Side-chain changes in a nanobody against the glycerol uptake operon antiterminator regulatory protein

Our starting design was a nanobody modelled with all three CDR loops against the glycerol uptake operon antiterminator regulatory protein of Bacillales. Every structure here was predicted by computer, and every outcome was calculated from its interface rather than measured.

The target sequence: MSLVDMVESQMIASVTNEEDLKYALESKANIVFLLTGNLMTITNYISQLKKAGKYVFVHLDFIDGISNSKNALTFVAENWKPTGIITTKSHIVKIANEIGLKTIQRIFLLDRSAVSKGIEMVNSCRPNAVEVLPGIMPKIIDQLSTELEFPIIAGGLIDDISEVHQALKSGALAVSSGNPEMWNFDL

The starting nanobody, numbered sequentially along its chain: ELQLVESGGGLVQAGGSLTVSCAASGFGLWFQSMGWSRQAPGKERELVAGITSSGRINYADTVKGRFTISRDNAKNTLYLQMNSLKPEDTAMYYCARHYLVSTDPWEASYWGQGTQVTVSG

Predicted structure:
């Protein structure tokens, strides 16, 4: 099953703290980005989300104690069993692809140089999708959706339904938000 | 540059069949919602068939059972197979990129130039 096939809700819940996990479990969002947890808690969070029928992507950059090695990523795949991973590190995307994890490359678009370097990075590591931050840049989302052969997820600073629609209309496949109030909108 | 180029239109007798195609460039078809709309002379443009990024398909009631939407991701091409054509199906047929997967109506973010289908008889 491809990442595109997983998108039933175009609103992705980004869980940034343990308190919000319950809101994600109960939400309409069928994809969850897990941006919290540690070596002691992460398997329990993944298990709860998967039992609730969610596809779970773990943001590895937040987890202390996980090296960037193939052995560490193999451990994540075999023991945590997430749907996939999110990272800002393109070499982790390459390793995760080899292991068969679904991959999301996160990029921050601070200026024109960041856009050019982001395109080069994504074309080199070939993730299953690209999360672009901030998500309130319709012209840049349009450019990336035109220039890249990978699905775009627009994340960050999206605070209302009109901003969600703008990102999607610009070519994003889906939108992610860390605000639980966003997770149950009918699009 | 993003482009949607329709082809395959023409004149066909009532009861006949025709397939129209839409070649997409500048984006990957397989991760976008796409649709066919038509506009008859003096009428507003109407959605005929849609296919979401996940492959979910909807048809207008007037064409259900007669028309089939499909896509070929390797060729980056969207198709509309039209069977049992009626004079009422005469219209300009437009390919469009849509952006919502779960709501009605399907709004388009980009349109092609269209291909004319004329059903005589």
């Amino acid at each position: 099953m491809s990442l595109v096939d997983m998108v039933e809700s175009q609103m992705i819940a980004s869980v940034t703290n343990e308190e919000d996990l319950k809101y994600a479990l109960e939400s309409k969002a069928n994809i969850v980005f897990l941006l919290t947890g540690n070596l002691m808690t992460i398997t329990n969070y993944i298990s709860q989300l998967k039992k609730a029928g969610k596809y779970v992507f773990v943001h590895l950059d937040f987890i202390d104690g996980i090296s960037n090695s193939k052995n560490a990523l193999t451990f994540v795949a075999e023991n945590w069993k997430p749907t996939g991973i999110i990272t800002t590190k393109s070499h982790i995307v390459k390793i995760a692809n080899e292991i068969g994890l679904k991959t999301i490359q996160r990029i921050f678009l601070l200026d024109r140089s960041a856009v050019s370097k982001g395109i080069e990075m994504v074309n080199s590591c070939r993730p299953n999708a690209v999360e672009v931050l901030p998500g309130i840049m319709p012209k840049i989302i349009d450019q990336l959706s035109t220039e890249l052969e990978f699905p775009i997820i627009a994340g960050g600073l999206i605070d209302d339904i009109s901003e969600v629609h703008q990102a999607l209309k610009s070519g994003a496949l889906a939108v992610s938000s860390g605000n639980p109030e966003m997770w149950n909108f009918d699009l | 540059e993003l482009q949607l180029v329709e082809s395959g239109g023409g004149l066909v007798q009532a009861g006949g069949s025709l397939t129209v195609s839409c070649a997409a460039s500048g984006f990957g078809l397989w991760f976008q919602s796409m649709g066919w709309s038509r506009q008859a002379p003096g009428k507003e443009r109407e959605l005929v068939a849609g296919i979401t990024s996940s492959g979910r398909i909807n048809y207008a009631d007037t064409v259900k059972g007669r028309f089939t939407i499909s896509r070929d991701n390797a060729k980056n091409t969207l198709y509309l197979q039209m069977n049992s054509l009626k004079p009422e199906d005469t219209a300009m047929y437009y390919c469009a990129r849509h952006y919502l997967v779960s709501t009605d109506p399907w709004e388009a973010s980009y349109w092609g130039q269209g291909t004319q289908v004329t059903v005589s008889g």

In the binder's CDR1, Phe31 lay against target Val4, Glu149, Phe150 and Pro151, while Gln32 hydrogen-bonded to the backbone of target Gly171. Ser54 in CDR2 rested on target Asp5. In CDR3, Tyr99 and Ser109 gathered around target Lys169, and Leu100 met target His165 and Leu187. Each step mutated the best binder so far, which we'll call the parent sequence.

The first step, Tyr99→Leu, gave a predicted loss. The tyrosine had covered target Leu168 and Lys169, with its backbone hydrogen-bonded to target Gln10. With leucine, the binder could not be placed reliably, so we can only suspect that this helix needed the broad ring. Tyrosine stayed.

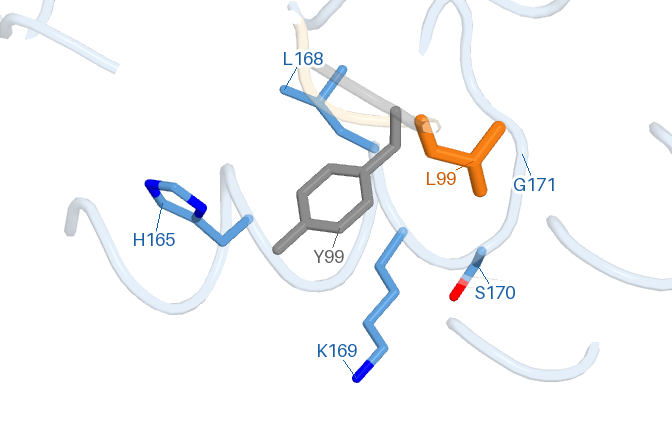
Tyr99→Leu is laid onto the parent's pose, with the old side chain gray, the new one orange, and target His165 and Leu168 to Gly171 blue. Only one of the repeated predictions is pictured each time, with dashes for its possible hydrogen bonds; some don't hold up in repeat predictions, and the text doesn't count them.

With Thr103→Trp in CDR3, computed binding went down. Threonine had only grazed target Leu187, and the variant had no dependable pose. A bulky indole may have been hard to fit beside the end of the target chain, and it was dropped.

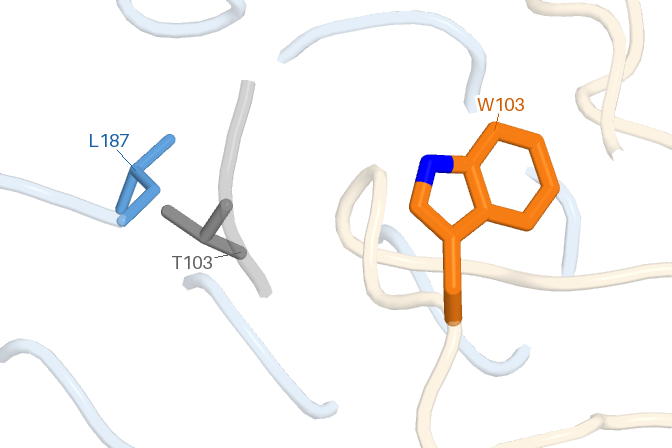
Thr103→Trp is laid onto the parent's pose beside target Leu187.

Arg97→Gly, also in CDR3, made the modelled interaction weaker. Arginine had made only faint contact with target Lys169, Ser170 and Gly171, yet without it the binder's placement became uncertain. Glycine might have loosened the loop as well as removing those contacts. The starting design remained the parent sequence.

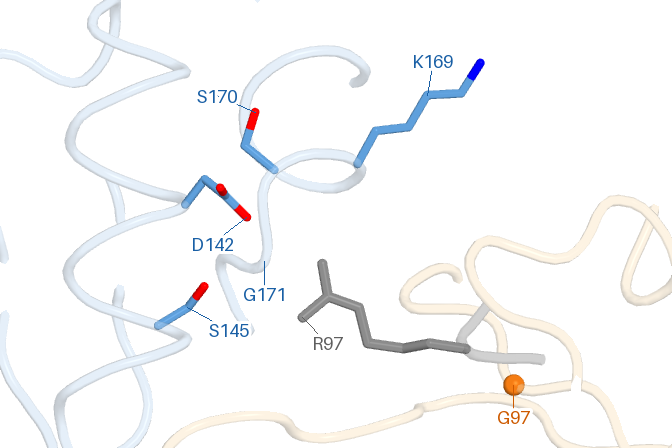
Arg97→Gly is shown with target Asp142, Ser145, Lys169, Ser170 and Gly171.

Next came Gly28→Thr + Trp30→Arg + Thr103→Arg, a large predicted gain. In CDR1, Gly28 had lacked any lasting contact, whereas threonine brushed target Ser145, Leu148 and Glu149. Trp30 had skimmed target Val4 and Glu149, but arginine lay against Val4, hydrogen-bonded to Ser2 and formed a salt bridge with Asp5. In CDR3, Arg103 turned a light touch on target Leu187 into packing and a hydrogen bond to its backbone.

Arginine offers a long stem for packing and a charged tip for polar partners, which plausibly suited both sites. The mutations came together, however, so none can take the credit alone. All three entered the parent sequence.

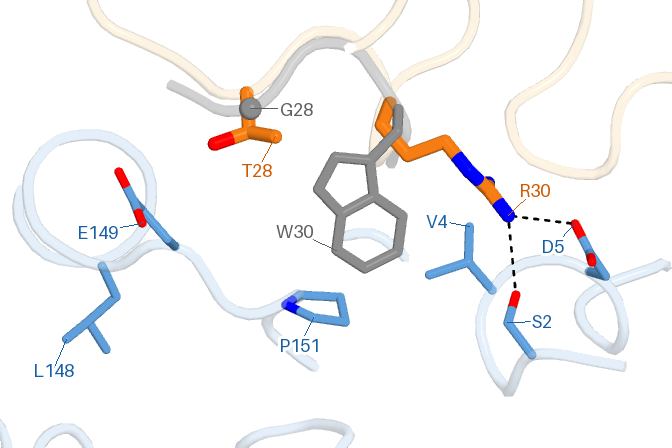
Trp30→Arg and Gly28→Thr appear with target Ser2, Val4, Asp5, Leu148, Glu149 and Pro151.

Ser53→Ala in CDR2 raised computed binding and was kept. Both residues sat at the very edge of contact with target Val4, Asp5 and Leu173, so the contacts did not explain the gain. Perhaps a methyl group was more comfortable than a hydroxyl beside the nonpolar valine and leucine.

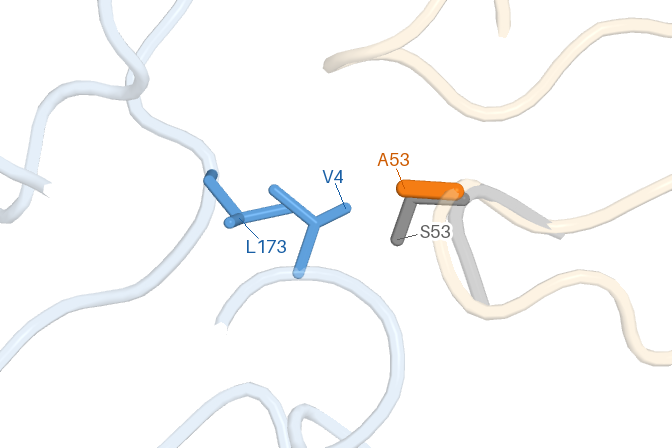
Ser53→Ala is shown beside target Val4 and Leu173.

At the same position, Ala53→Leu made the modelled interaction much weaker. Leucine pressed against target Val4, Val7, Gln10 and Leu173, and binder Arg56 gained a salt bridge to target Glu8. Added contact, then, was no guarantee of improvement. The larger side chain may have crowded the site, and alanine stayed.

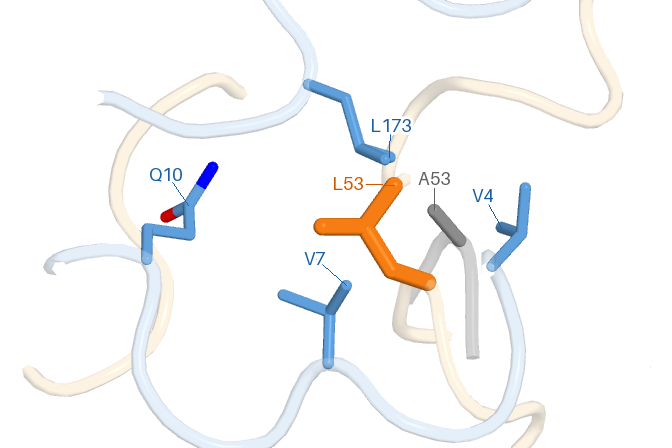
Ala53→Leu appears among target Val4, Val7, Gln10 and Leu173.

Pro105→Ser in CDR3 brought a predicted gain. Neither residue held a consistent contact with the target, and the differences lay elsewhere. Binder Gln32 settled against target Gly171, Ser54 hydrogen-bonded to the backbone of target Val7, and the Val101 backbone bonded to target His165. In exchange, the backbones of binder Gly26 and Tyr99 lost their bonds to target Thr146 and Gln10, respectively, and Leu100 stopped packing against target His165. Removing proline's rigid ring may have let the binder reseat itself. Serine was carried forward.

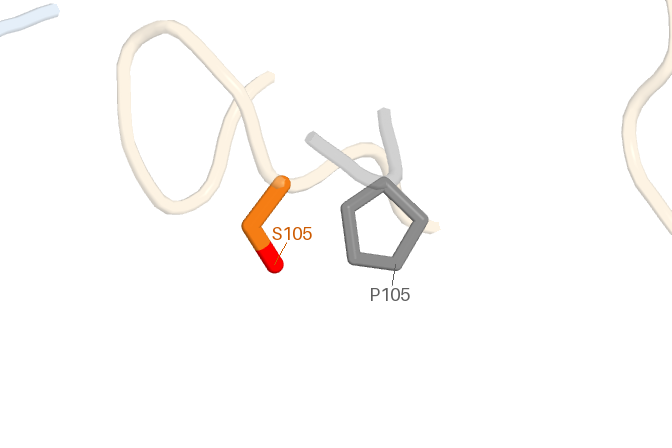
Pro105→Ser is shown with no target residue near enough to draw.

Under Gln32→Arg + Ser102→Asp + Arg103→Lys, computed binding fell. Arg32 still leaned on target Gly171 but lacked glutamine's hydrogen bond. Asp102, like serine, only skirted target Asp186 and Leu187. Arg103 by now rested on target Asp186 with a backbone-to-backbone hydrogen bond, and lysine preserved both features. Elsewhere, binder Arg97 lost a bond to the backbone of target Lys169. The missing bonds, or a new negative charge near Asp186, could have been responsible, but this step could not separate them. None of the mutations was kept.

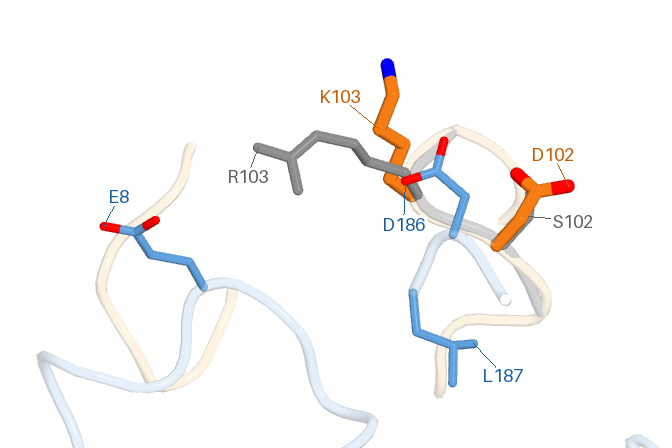
Arg103→Lys and Ser102→Asp appear with target Glu8, Asp186 and Leu187.

Tyr99→Ser produced a large predicted loss and was discarded. In this parent sequence, tyrosine spanned target His165, Leu168 and Lys169. Serine no longer reached His165, and renewed packing of binder Ser109 on target Lys169 did not compensate. Together with the leucine result, this suggested that the helix favored a large aromatic surface.

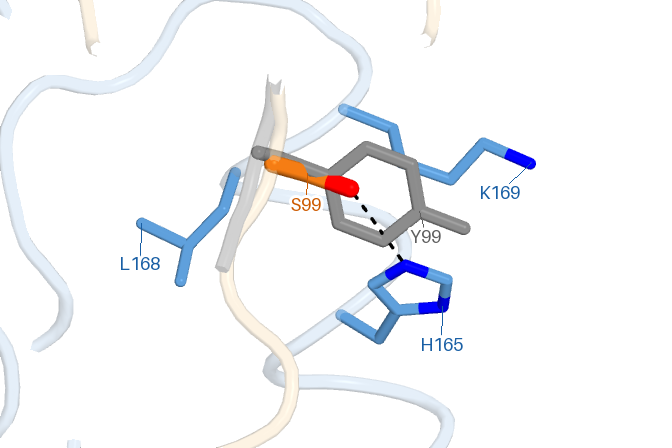
Tyr99→Ser is shown against target His165, Leu168 and Lys169.

Ser102→Thr left computed binding about the same, so serine remained. Either residue made only glancing contact with target Asp186 and Leu187, and the extra methyl group apparently had little to do.

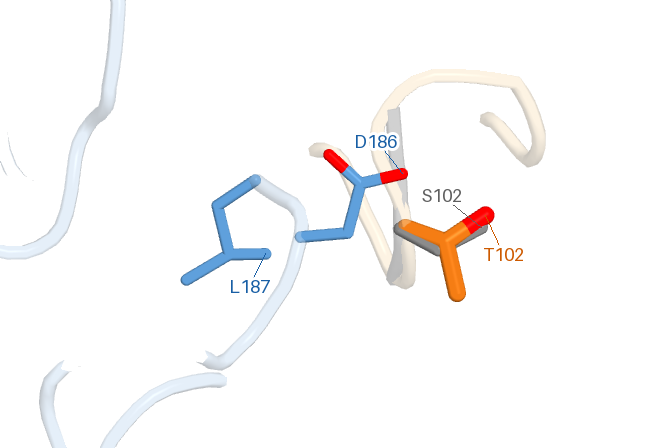
Ser102→Thr appears beside target Asp186 and Leu187.

With Val101→Pro in CDR3, computed binding dropped steeply. Valine had nestled against target His165 and bonded to it through its backbone, whereas proline merely brushed target Gln10. Binder Arg103 also lost its bond and packing with target Asp186. Proline has no backbone amide hydrogen and restricts the chain's shape, either of which could have dislodged this stretch. Valine was retained.

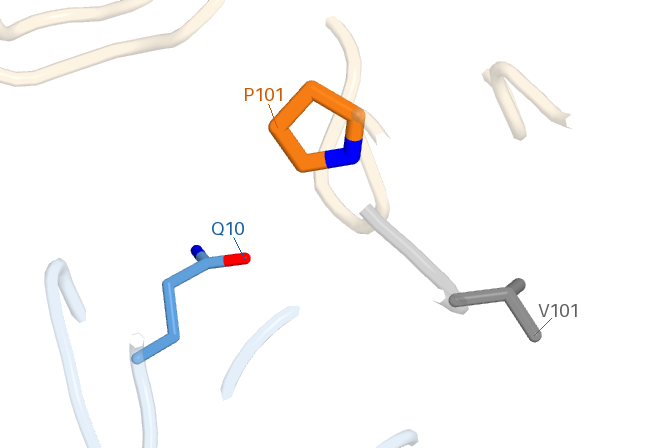
Val101→Pro is shown near target Gln10, with the old binder laid onto the new pose.

Val101→Leu made no appreciable difference to the modelled interaction and was not adopted. Leucine kept both the packing and the backbone bond with target His165, suggesting that the backbone mattered more here than the exact size of the aliphatic side chain.

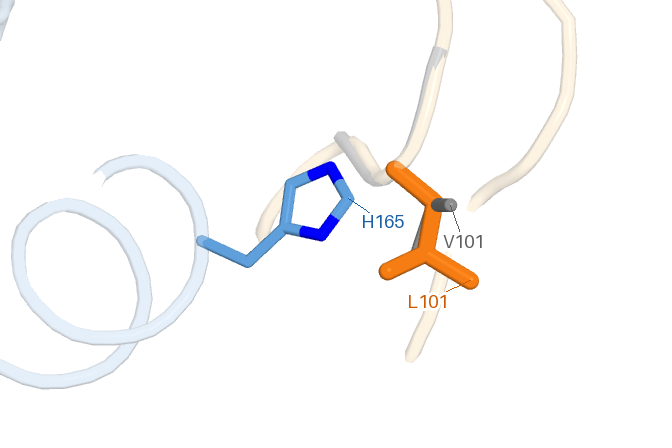
Val101→Leu appears next to target His165.

The combination Arg30→Pro + Ser54→Asp + Val101→Leu gave a large predicted loss. The binder took a different pose. Pro30 gave up arginine's hold on target Ser2, Val4 and Asp5, Asp54 lost serine's contacts with target Asp5 and Val7, and Leu101 lay on target Phe150 and Pro151 instead of His165. Since leucine alone had been tolerated, suspicion fell on the other mutations, which removed a positive charge and added a negative one where the binder had faced Asp5. Their separate effects were unknown, and the parent sequence stood.

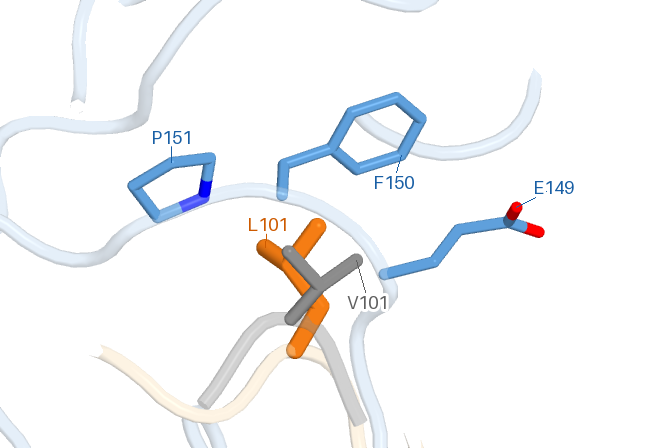
Val101→Leu is shown with target Glu149, Phe150 and Pro151, the old binder laid onto the new pose.

After Thr28→Tyr, computed binding was essentially level. Tyrosine lay against target Leu148 and Glu149, which threonine had only grazed, but covering that patch seemed to add little. Threonine stayed.

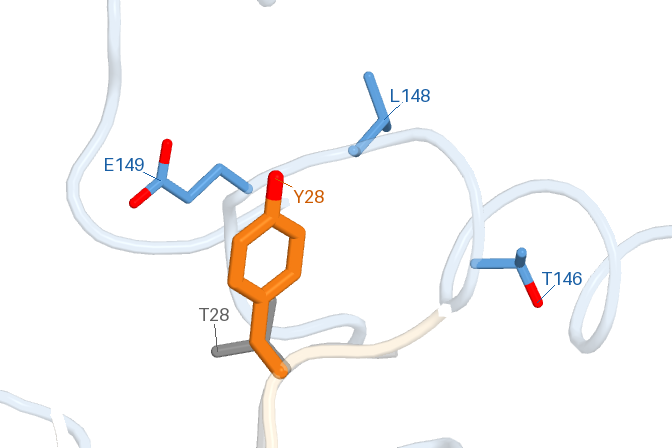
Thr28→Tyr appears with target Thr146, Leu148 and Glu149.

Gln32→Asn was neutral in the prediction, and glutamine was retained. The shorter amide lost the hydrogen bond to target Gly171 and scarcely reached that residue. The bond therefore looked dispensable, which also cautions against blaming it for the earlier loss involving Arg32.

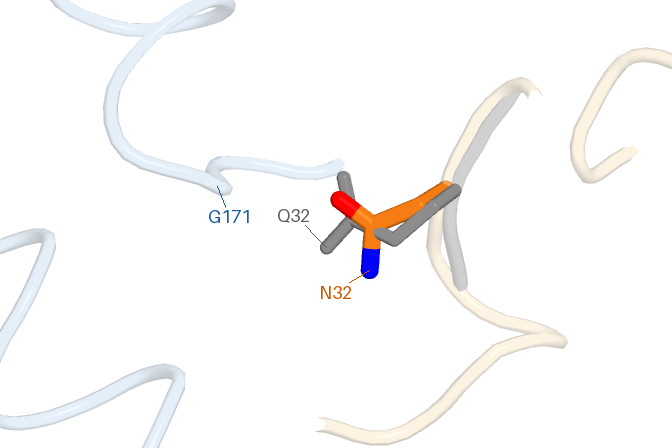
Gln32→Asn is shown beside target Gly171.

Ala53→Val left the modelled interaction about as strong as before. Where alanine had lightly touched target Val4 and Leu173, valine packed against Val7, Gln10 and Leu173. Binder Ser54 shifted its packing from target Asp5 to Glu8, and Leu100 picked up target Leu187, while Arg30 lost its bond to target Ser2 and Phe31 its packing on target Glu149. These exchanges may have cancelled out, and alanine remained.

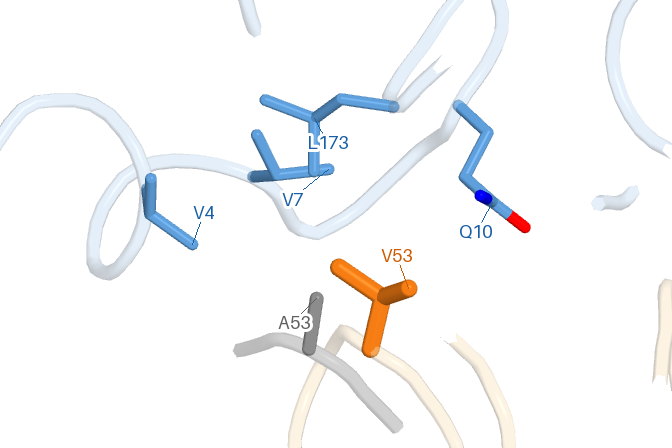
Ala53→Val appears among target Val4, Val7, Gln10 and Leu173.

The best design overall carried Gly28→Thr + Trp30→Arg + Ser53→Ala + Thr103→Arg + Pro105→Ser. It had a confidently modelled interface and showed a large predicted gain over the start.

Its sequence: ELQLVESGGGLVQAGGSLTVSCAASGFTLRFQSMGWSRQAPGKERELVAGITASGRINYADTVKGRFTISRDNAKNTLYLQMNSLKPEDTAMYYCARHYLVSRDSWEASYWGQGTQVTVSG

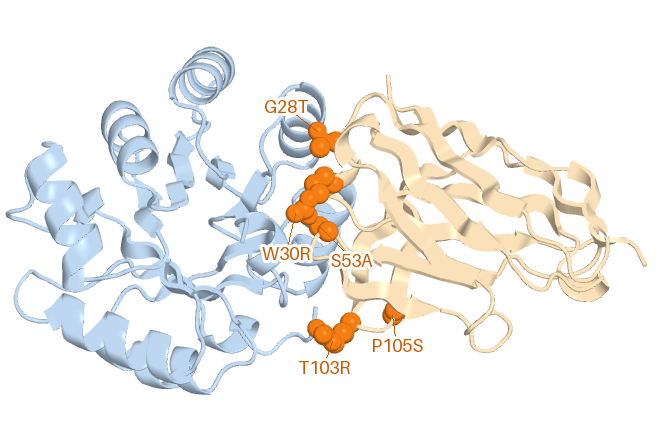
The whole final complex is shown with the target pale blue, the binder pale orange and the side chains that differ from the start as orange spheres.

So what did this target want from a binder? In CDR1, the predictions favored Arg30 facing target Ser2, Val4 and Asp5, although it was never tested alone, beside the unvaried Phe31 on the patch around target Phe150. In CDR2 they favored a small nonpolar residue at 53, alanine or valine, with Ser54 bonding to the backbone of target Val7. In CDR3 they favored aromatic Tyr99 across target His165, Leu168 and Lys169, valine or leucine at 101, Arg97 reaching the backbone of target Lys169, Arg103 along the target's tail, and serine over proline at 105.

Binder positions 28, 32 and 102 allowed some latitude. The predictions argued against leucine at 53, glycine at 97, leucine or serine at 99, proline at 101, tryptophan at 103, and probably the pairing of proline at 30 with aspartate at 54.